Researcher: A methionine on a strand, with loops nearby, marks this site on the alkaline proteinase inhibitor of Yersinia ruckeri.

The target is: SSLVLPKVGDLSGQWQLQLNVSGAKICDIELKNTPITPDLIWHASGDTDCLSQLLGSAPQGWRPTPDGIMLTDETGSAVAFFERAQNGYENTLPDDAGVIVLRRVQE

The starting minibinder is: PRGLRRYLSPEEFKEEAKRIAQEFRRRIEPEDQDLYYILERAKLFYEKAGDLDGLDDIVDAMLDILEAQ

The two are predicted to dock like this:
Amino acid sequence: SSLVLPKVGDLSGQWQLQLNVSGAKICDIELKNTPITPDLIWHASGDTDCLSQLLGSAPQGWRPTPDGIMLTDETGSAVAFFERAQNGYENTLPDDAGVIVLRRVQE
Amino acid sequence: PRGLRRYLSPEEFKEEAKRIAQEFRRRIEPEDQDLYYILERAKLFYEKAGDLDGLDDIVDAMLDILEAQ
């Protein structure tokens, strides 16, 4: 696939995170169009407790990358990385622990 | 200095790596933002793996970029 940097406006909005196993909790997250650091990091917010349990810490920022979406803390340190996939964006966990899927909220 | 892993205990190295990464993010120039995401993704990979030698390589790369600016 091509390594094209997606636009912030195309990715901003309401998203959900879920481990791809039956019965897994769904965590809401918003990827905002508001920068924390111009041209580098934008605000993210959501269900802090849910996100912390799923990701190890609750992200407060995000940015697009050529091959996906990076979630970050408030300083820009990477919290989780999600690669572009057919069903949204995916973070494959080590040791067959599963795949976390980042997916747009659809009406 | 490079190869901080060899001069610091594991805990001291992790703290210094954090400080250097924060400085790198603060000082990275707009034309080098691709380097920011590449290095942060690699840093995350090595942190999750517990690979301090890999982390040392990433920290060295960050310092090299800052010096070239």
């Amino acid at each position: 696939s091509s390594l094209v940097l997606p636009k912030v406006g195309d990715l901003s909005g309401q998203w959900q995170l879920q481990l791809n196993v039956s019965g897994a909790k769904i965590c809401d997250i918003e990827l905002k169009n508001t920068p924390i650091t111009p041209d580098l990091i934008w605000h993210a917010s959501g269900d802090t407790d849910c996100l912390s349990q799923l990701l190890g810490s609750a992200p407060q920022g995000w940015r697009p990358t050529p091959d996906g979406i990076m979630l970050t803390d408030e300083t820009g340190s990477a919290v989780a990385f999600f690669e572009r996939a057919q069903n949204g964006y995916e973070n494959t966990l080590p040791d067959d622990a599963g795949v976390i899927v980042l997916r747009r909220v659809q009406e | 200095p490079r190869g901080l892993r060899r001069y610091l205990s594991p805990e001291e190295f992790k703290e210094e790596a954090k400080r250097i990464a924060q400085e790198f993010r603060r000082r990275i120039e707009p034309e080098d933002q691709d380097l920011y995401y590449i290095l942060e993704r690699a840093k995350l990979f090595y942190e999750k793996a517990g690979d301090l030698d890999g982390l040392d390589d990433i920290v060295d790369a960050m310092l090299d970029i800052l010096e070239a600016q």

Modeller: All structures and binding outcomes here are computed, and none is measured. The binder meets the target mainly through its second helix, with help from its first helix and a loop.

Researcher: The first trial is E40W+K48R, both on the second helix. Glu40 rests on target Met70 and hydrogen-bonds to the Ala78 backbone, while Lys48 grazes target Leu55 and Val79. What happens?

Modeller: The predicted effect is strongly negative, and no reliable pose emerges. Tryptophan may be too bulky and cannot accept a hydrogen bond as glutamate does, though either substitution could be responsible.

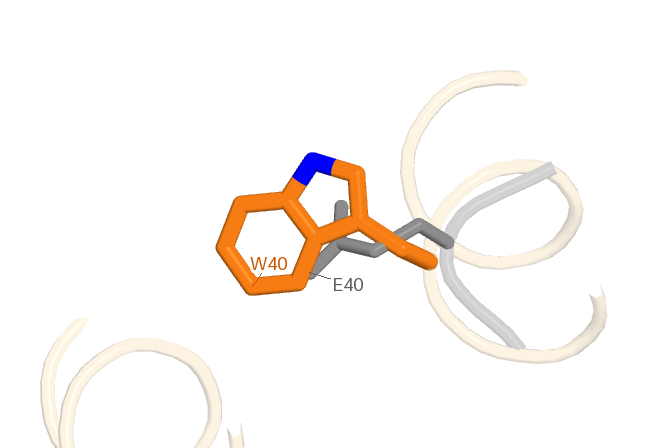
E40W, with the old binder overlaid on the new pose, the old side chain gray and the new orange; target residues, blue when drawn, are out of range. The close-ups each come from a single predicted structure, whose polar contacts are dashed; the text goes by what most predictions agree on, which may be fewer bonds.

Researcher: What about Q33S+L44I? On the second helix, Gln33 touches target Leu40, and Leu44 covers target Ala78, Val79 and Ala80.

Modeller: The pair is predicted to weaken binding greatly, leaving the placement uncertain. Serine's shorter reach or isoleucine's branching near the backbone may spoil the fit.

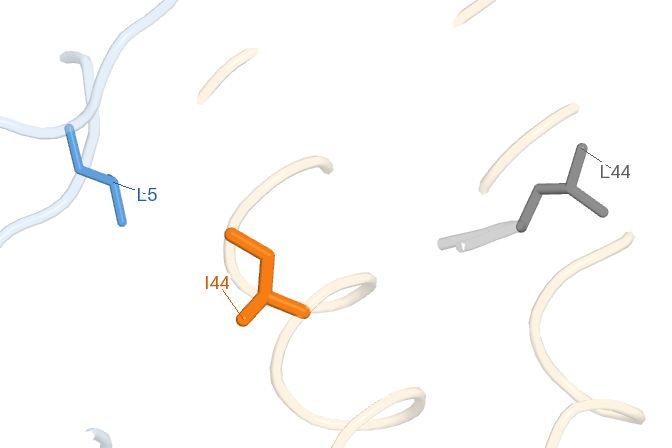
L44I, with the old binder overlaid on the new pose, beside target Leu5.

Researcher: And Q22A+Q33P? Gln22, on the first helix, brushes target Thr75, and Gln33 meets target Leu40.

Modeller: Here the predicted effect is large and negative, with no dependable pose. Proline lacks a backbone amide hydrogen and could distort the second helix.

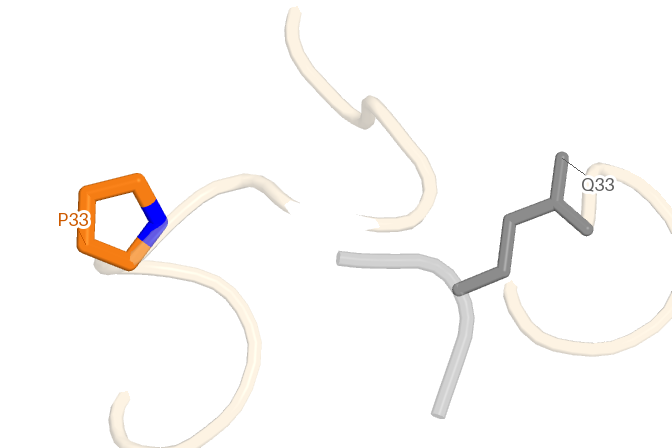
Q33P, with the old binder overlaid on the new pose.

Researcher: In Y37I+F45R, both on the second helix, Tyr37 lies against target Thr65 and Pro66, while Phe45 has no lasting contact.

Modeller: This is predicted to strengthen binding greatly, and it becomes the working design. Ile37 meets target Arg63 and Thr65. Binder Tyr36 gains packing against target Gly76, and binder Lys43 a hydrogen bond to target Ser77. The smaller isoleucine may let the helix settle closer. Arg45 makes no lasting contact, but could contribute indirectly.

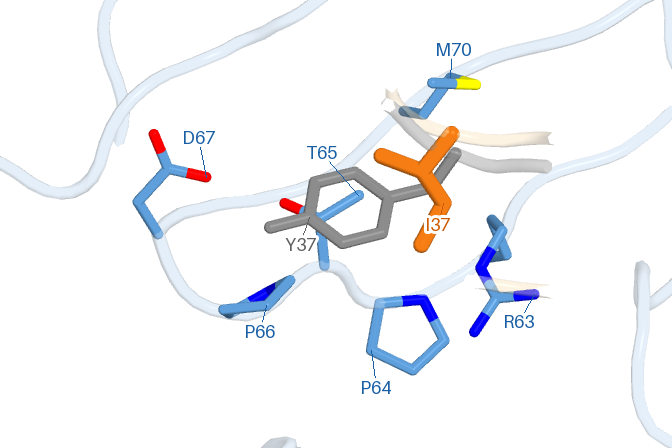
Y37I among target Arg63, Pro64, Thr65, Pro66, Asp67 and Met70.

Researcher: How does R25Q+Y36Q fare? Arg25, on the first helix, hydrogen-bonds to target Thr75 and touches Gly76 and Ser77. Tyr36 contacts target Leu40, Arg63 and Gly76, hydrogen-bonding to that glycine's backbone.

Modeller: It is predicted to weaken binding. The pose changes, and neither glutamine keeps a contact. Losing the ring that bridges several target residues is a plausible cause.

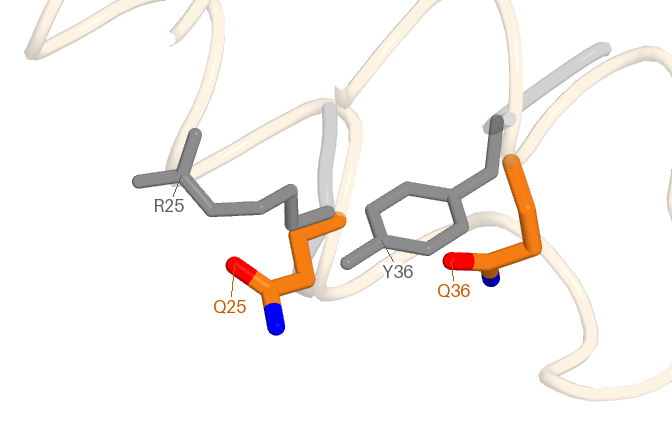
R25Q+Y36Q, with the old binder overlaid on the new pose.

Researcher: Take I37Y+L44R. Ile37 sits against target Arg63 and Thr65, and Leu44 against target Ala78, Val79 and Ala80.

Modeller: The predicted effect is sharply negative. The binder sits differently, with neither new residue engaged. A charged arginine probably suits that nonpolar patch poorly, and tyrosine may add crowding.

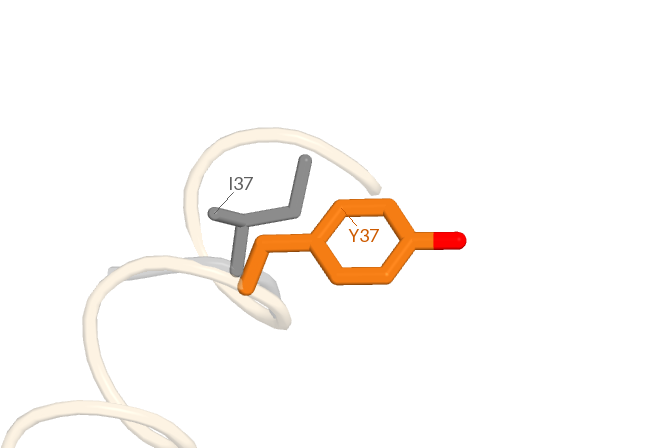
I37Y, with the old binder overlaid on the new pose.

Researcher: What of R25L+Q33M? Arg25 lies along the target loop from Thr75 to Ser77, hydrogen-bonding to Thr75. Gln33 touches target Leu40 and hydrogen-bonds to Arg63 and the Asp39 backbone.

Modeller: A slightly positive predicted effect makes this the working design. Leu25 lies along the same loop, and Met33 against target Leu40 and Arg63, though binder Tyr36 and Ile37 lose touch with that arginine. Nonpolar packing seems to compensate for the lost hydrogen bonds.

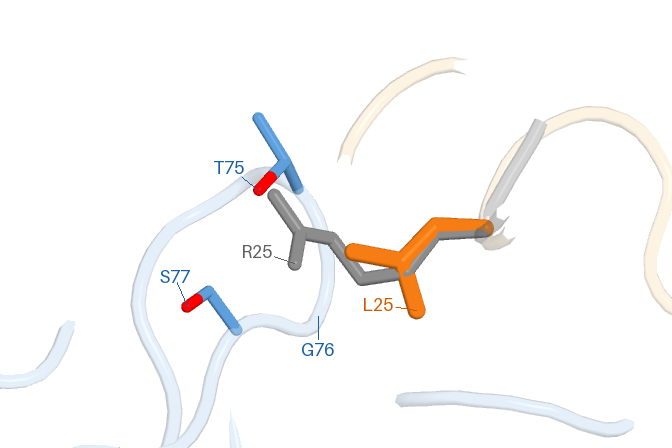
R25L beside target Thr75, Gly76 and Ser77.

Researcher: And E15R+L25R? Glu15, on the first helix, has no regular target partner, while Leu25 covers target Thr75 through Ser77.

Modeller: Together they are predicted to weaken binding severely, without a trustworthy pose. Earlier designs accommodate Arg25, so contacts alone don't explain this. The added positive charge might.

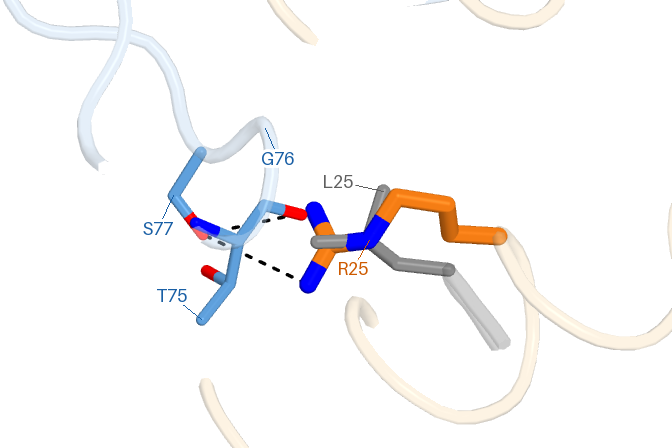
L25R beside target Thr75, Gly76 and Ser77.

Researcher: In I37Y+E40Y, Ile37 touches target Thr65. Glu40 contacts target Met70 and Ser77 and hydrogen-bonds to the Ala78 backbone.

Modeller: The predicted effect is strongly negative, and the binder cannot be placed reliably. Two large rings a helical turn apart may overcrowd this face.

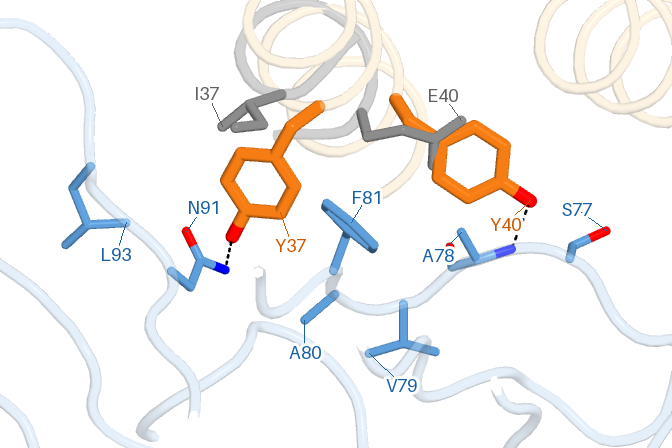
I37Y+E40Y, with the old binder overlaid on the new pose, near target Ser77 through Phe81, Asn91 and Leu93.

Researcher: What about I37Y+K48R? Ile37 meets target Thr65, and Lys48 now hydrogen-bonds to the backbone of target Leu55.

Modeller: That is predicted to weaken binding greatly, leaving the pose in doubt. Tyrosine's bulk is a suspect, but K48R is never tested alone.

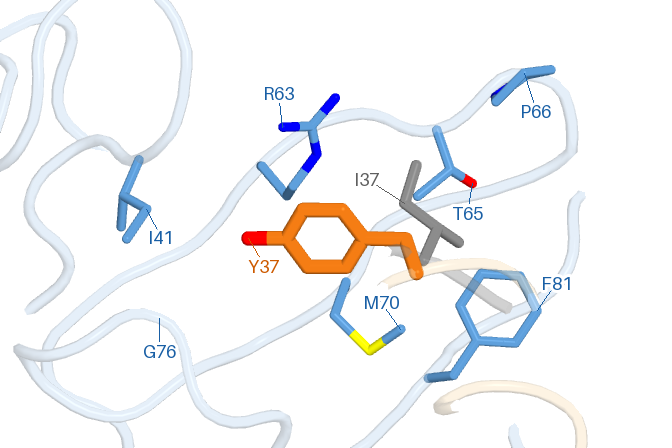
I37Y among target residues including Arg63, Thr65, Pro66 and Met70.

Researcher: How about M33I+I38A? Met33 leans on target Leu40 and Arg63. Ile38, on the second helix, has no lasting contact.

Modeller: The predicted effect is positive, and both substitutions join the working design. Ile33 only skims target Asp39, Leu40 and Arg63, and Ala38 stays unengaged. However, binder Ile28 now reaches target Leu40, and binder Ile37 regains target Arg63. Shorter side chains may let their neighbours seat better.

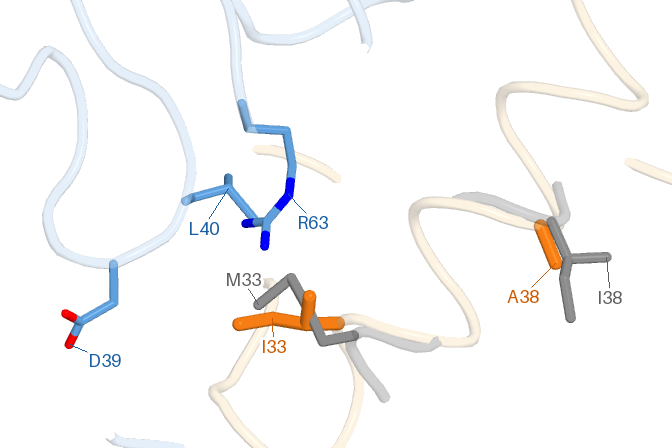
M33I+I38A with target Asp39, Leu40 and Arg63.

Researcher: Consider I37E+K43T. Ile37 contacts target Arg63 and Thr65, and Lys43 hydrogen-bonds to target Ser77.

Modeller: This trial is predicted to weaken binding sharply. The pose shifts, and neither replacement holds a contact. Despite the nearby target arginine, glutamate may be a poor substitute for nonpolar packing, and threonine probably lacks lysine's reach.

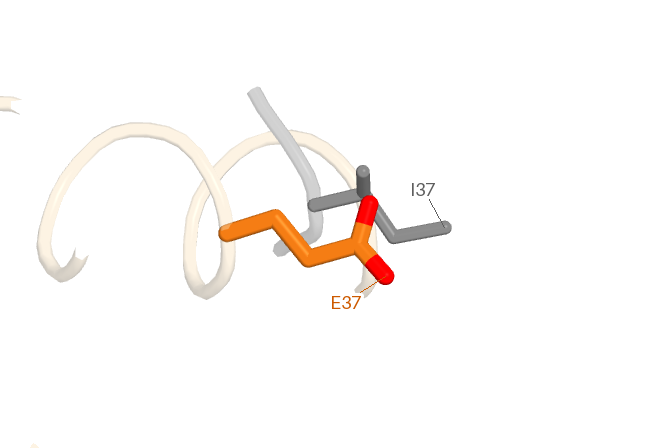
I37E, with the old binder overlaid on the new pose.

Researcher: And E40D+K43S? Glu40 touches target Met70, Ser77 and the Ala78 backbone, while Lys43 bonds to that same serine.

Modeller: Their predicted effect is heavily negative, with no credible pose. Aspartate keeps the charge, but both replacements are shorter and may fail to reach their hydrogen-bond partners.

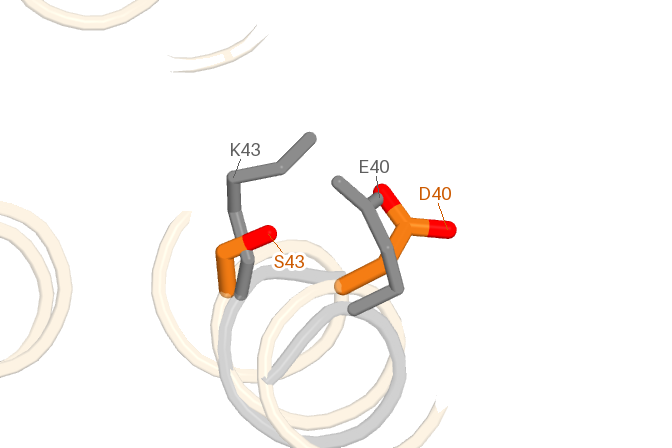
E40D+K43S, with the old binder overlaid on the new pose.

Researcher: What does L25R+I37Y do? Leu25 rests on target Thr75 through Ser77, and Ile37 on target Arg63 and Thr65.

Modeller: Restoring these starting residues is predicted to weaken binding greatly, and the placement becomes unreliable. The larger side chains may no longer fit the adjusted interface.

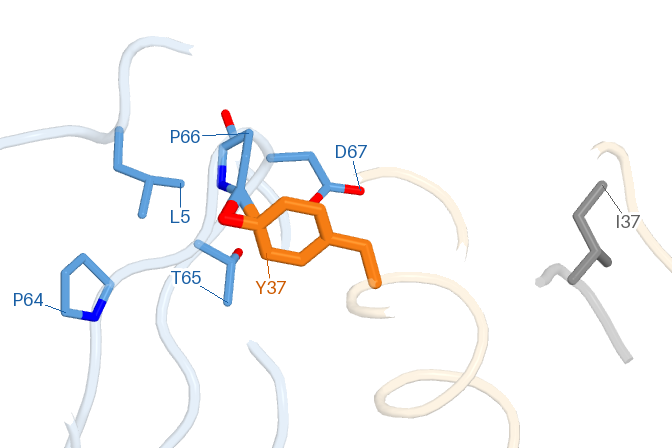
I37Y, with the old binder overlaid on the new pose, near target Leu5 and Pro64 through Asp67.

Researcher: And I37Y+E40Y, now alongside binder Ile33 and Ala38? Ile37 meets target Arg63 and Thr65, and Glu40 meets target Met70, Ser77 and Ala78.

Modeller: Again the predicted effect is strongly negative, with no secure pose. The changed background apparently does not make room for both rings.

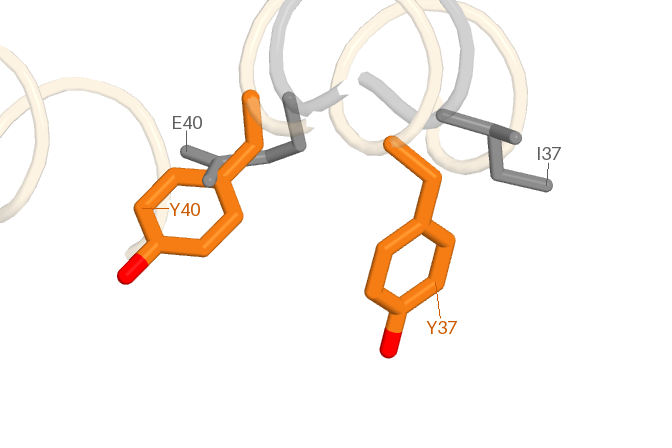
I37Y+E40Y, with the old binder overlaid on the new pose.

Researcher: Which design is best overall?

Modeller: The one carrying R25L+Q33I+Y37I+I38A+F45R. It has a confidently modelled interface and is predicted to bind far better than the start.

Its sequence is: PRGLRRYLSPEEFKEEAKRIAQEFLRRIEPEDIDLYIALERAKLRYEKAGDLDGLDDIVDAMLDILEAQ

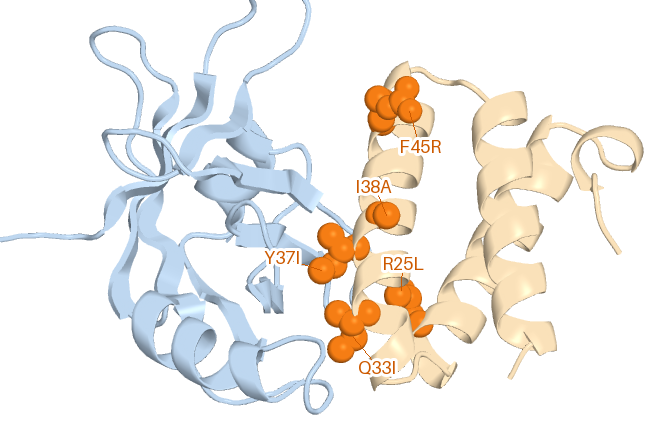
The final complex, with the target pale blue, the binder pale orange and side chains that differ from the start as orange spheres.

Researcher: So what does this target want from a binder?

Modeller: The predictions favor aliphatic side chains at binder position 37, against target Arg63 and Thr65; at 25, along the target's Thr75 loop; and at 28, beside target Leu40. Binder Leu44 covers target Ala78, Val79 and Phe81, while binder Tyr36 supplies a ring spanning target Leu40, Arg63, Met70 and Gly76.

Long charged side chains complete the modelled interface. Binder Glu40 hydrogen-bonds to the target's Ala78 backbone, and binder Lys43 to target Ser77. Binder Arg41, never varied, forms salt bridges with target Asp67 and Glu83.

Because substitutions come in pairs, individual credit remains an inference. Still, the predictions favor keeping the binder's Tyr36 and Leu44, and avoiding tyrosine or glutamate at 37, aromatics at 40, shortened side chains at 40 and 43, and serine or proline at 33.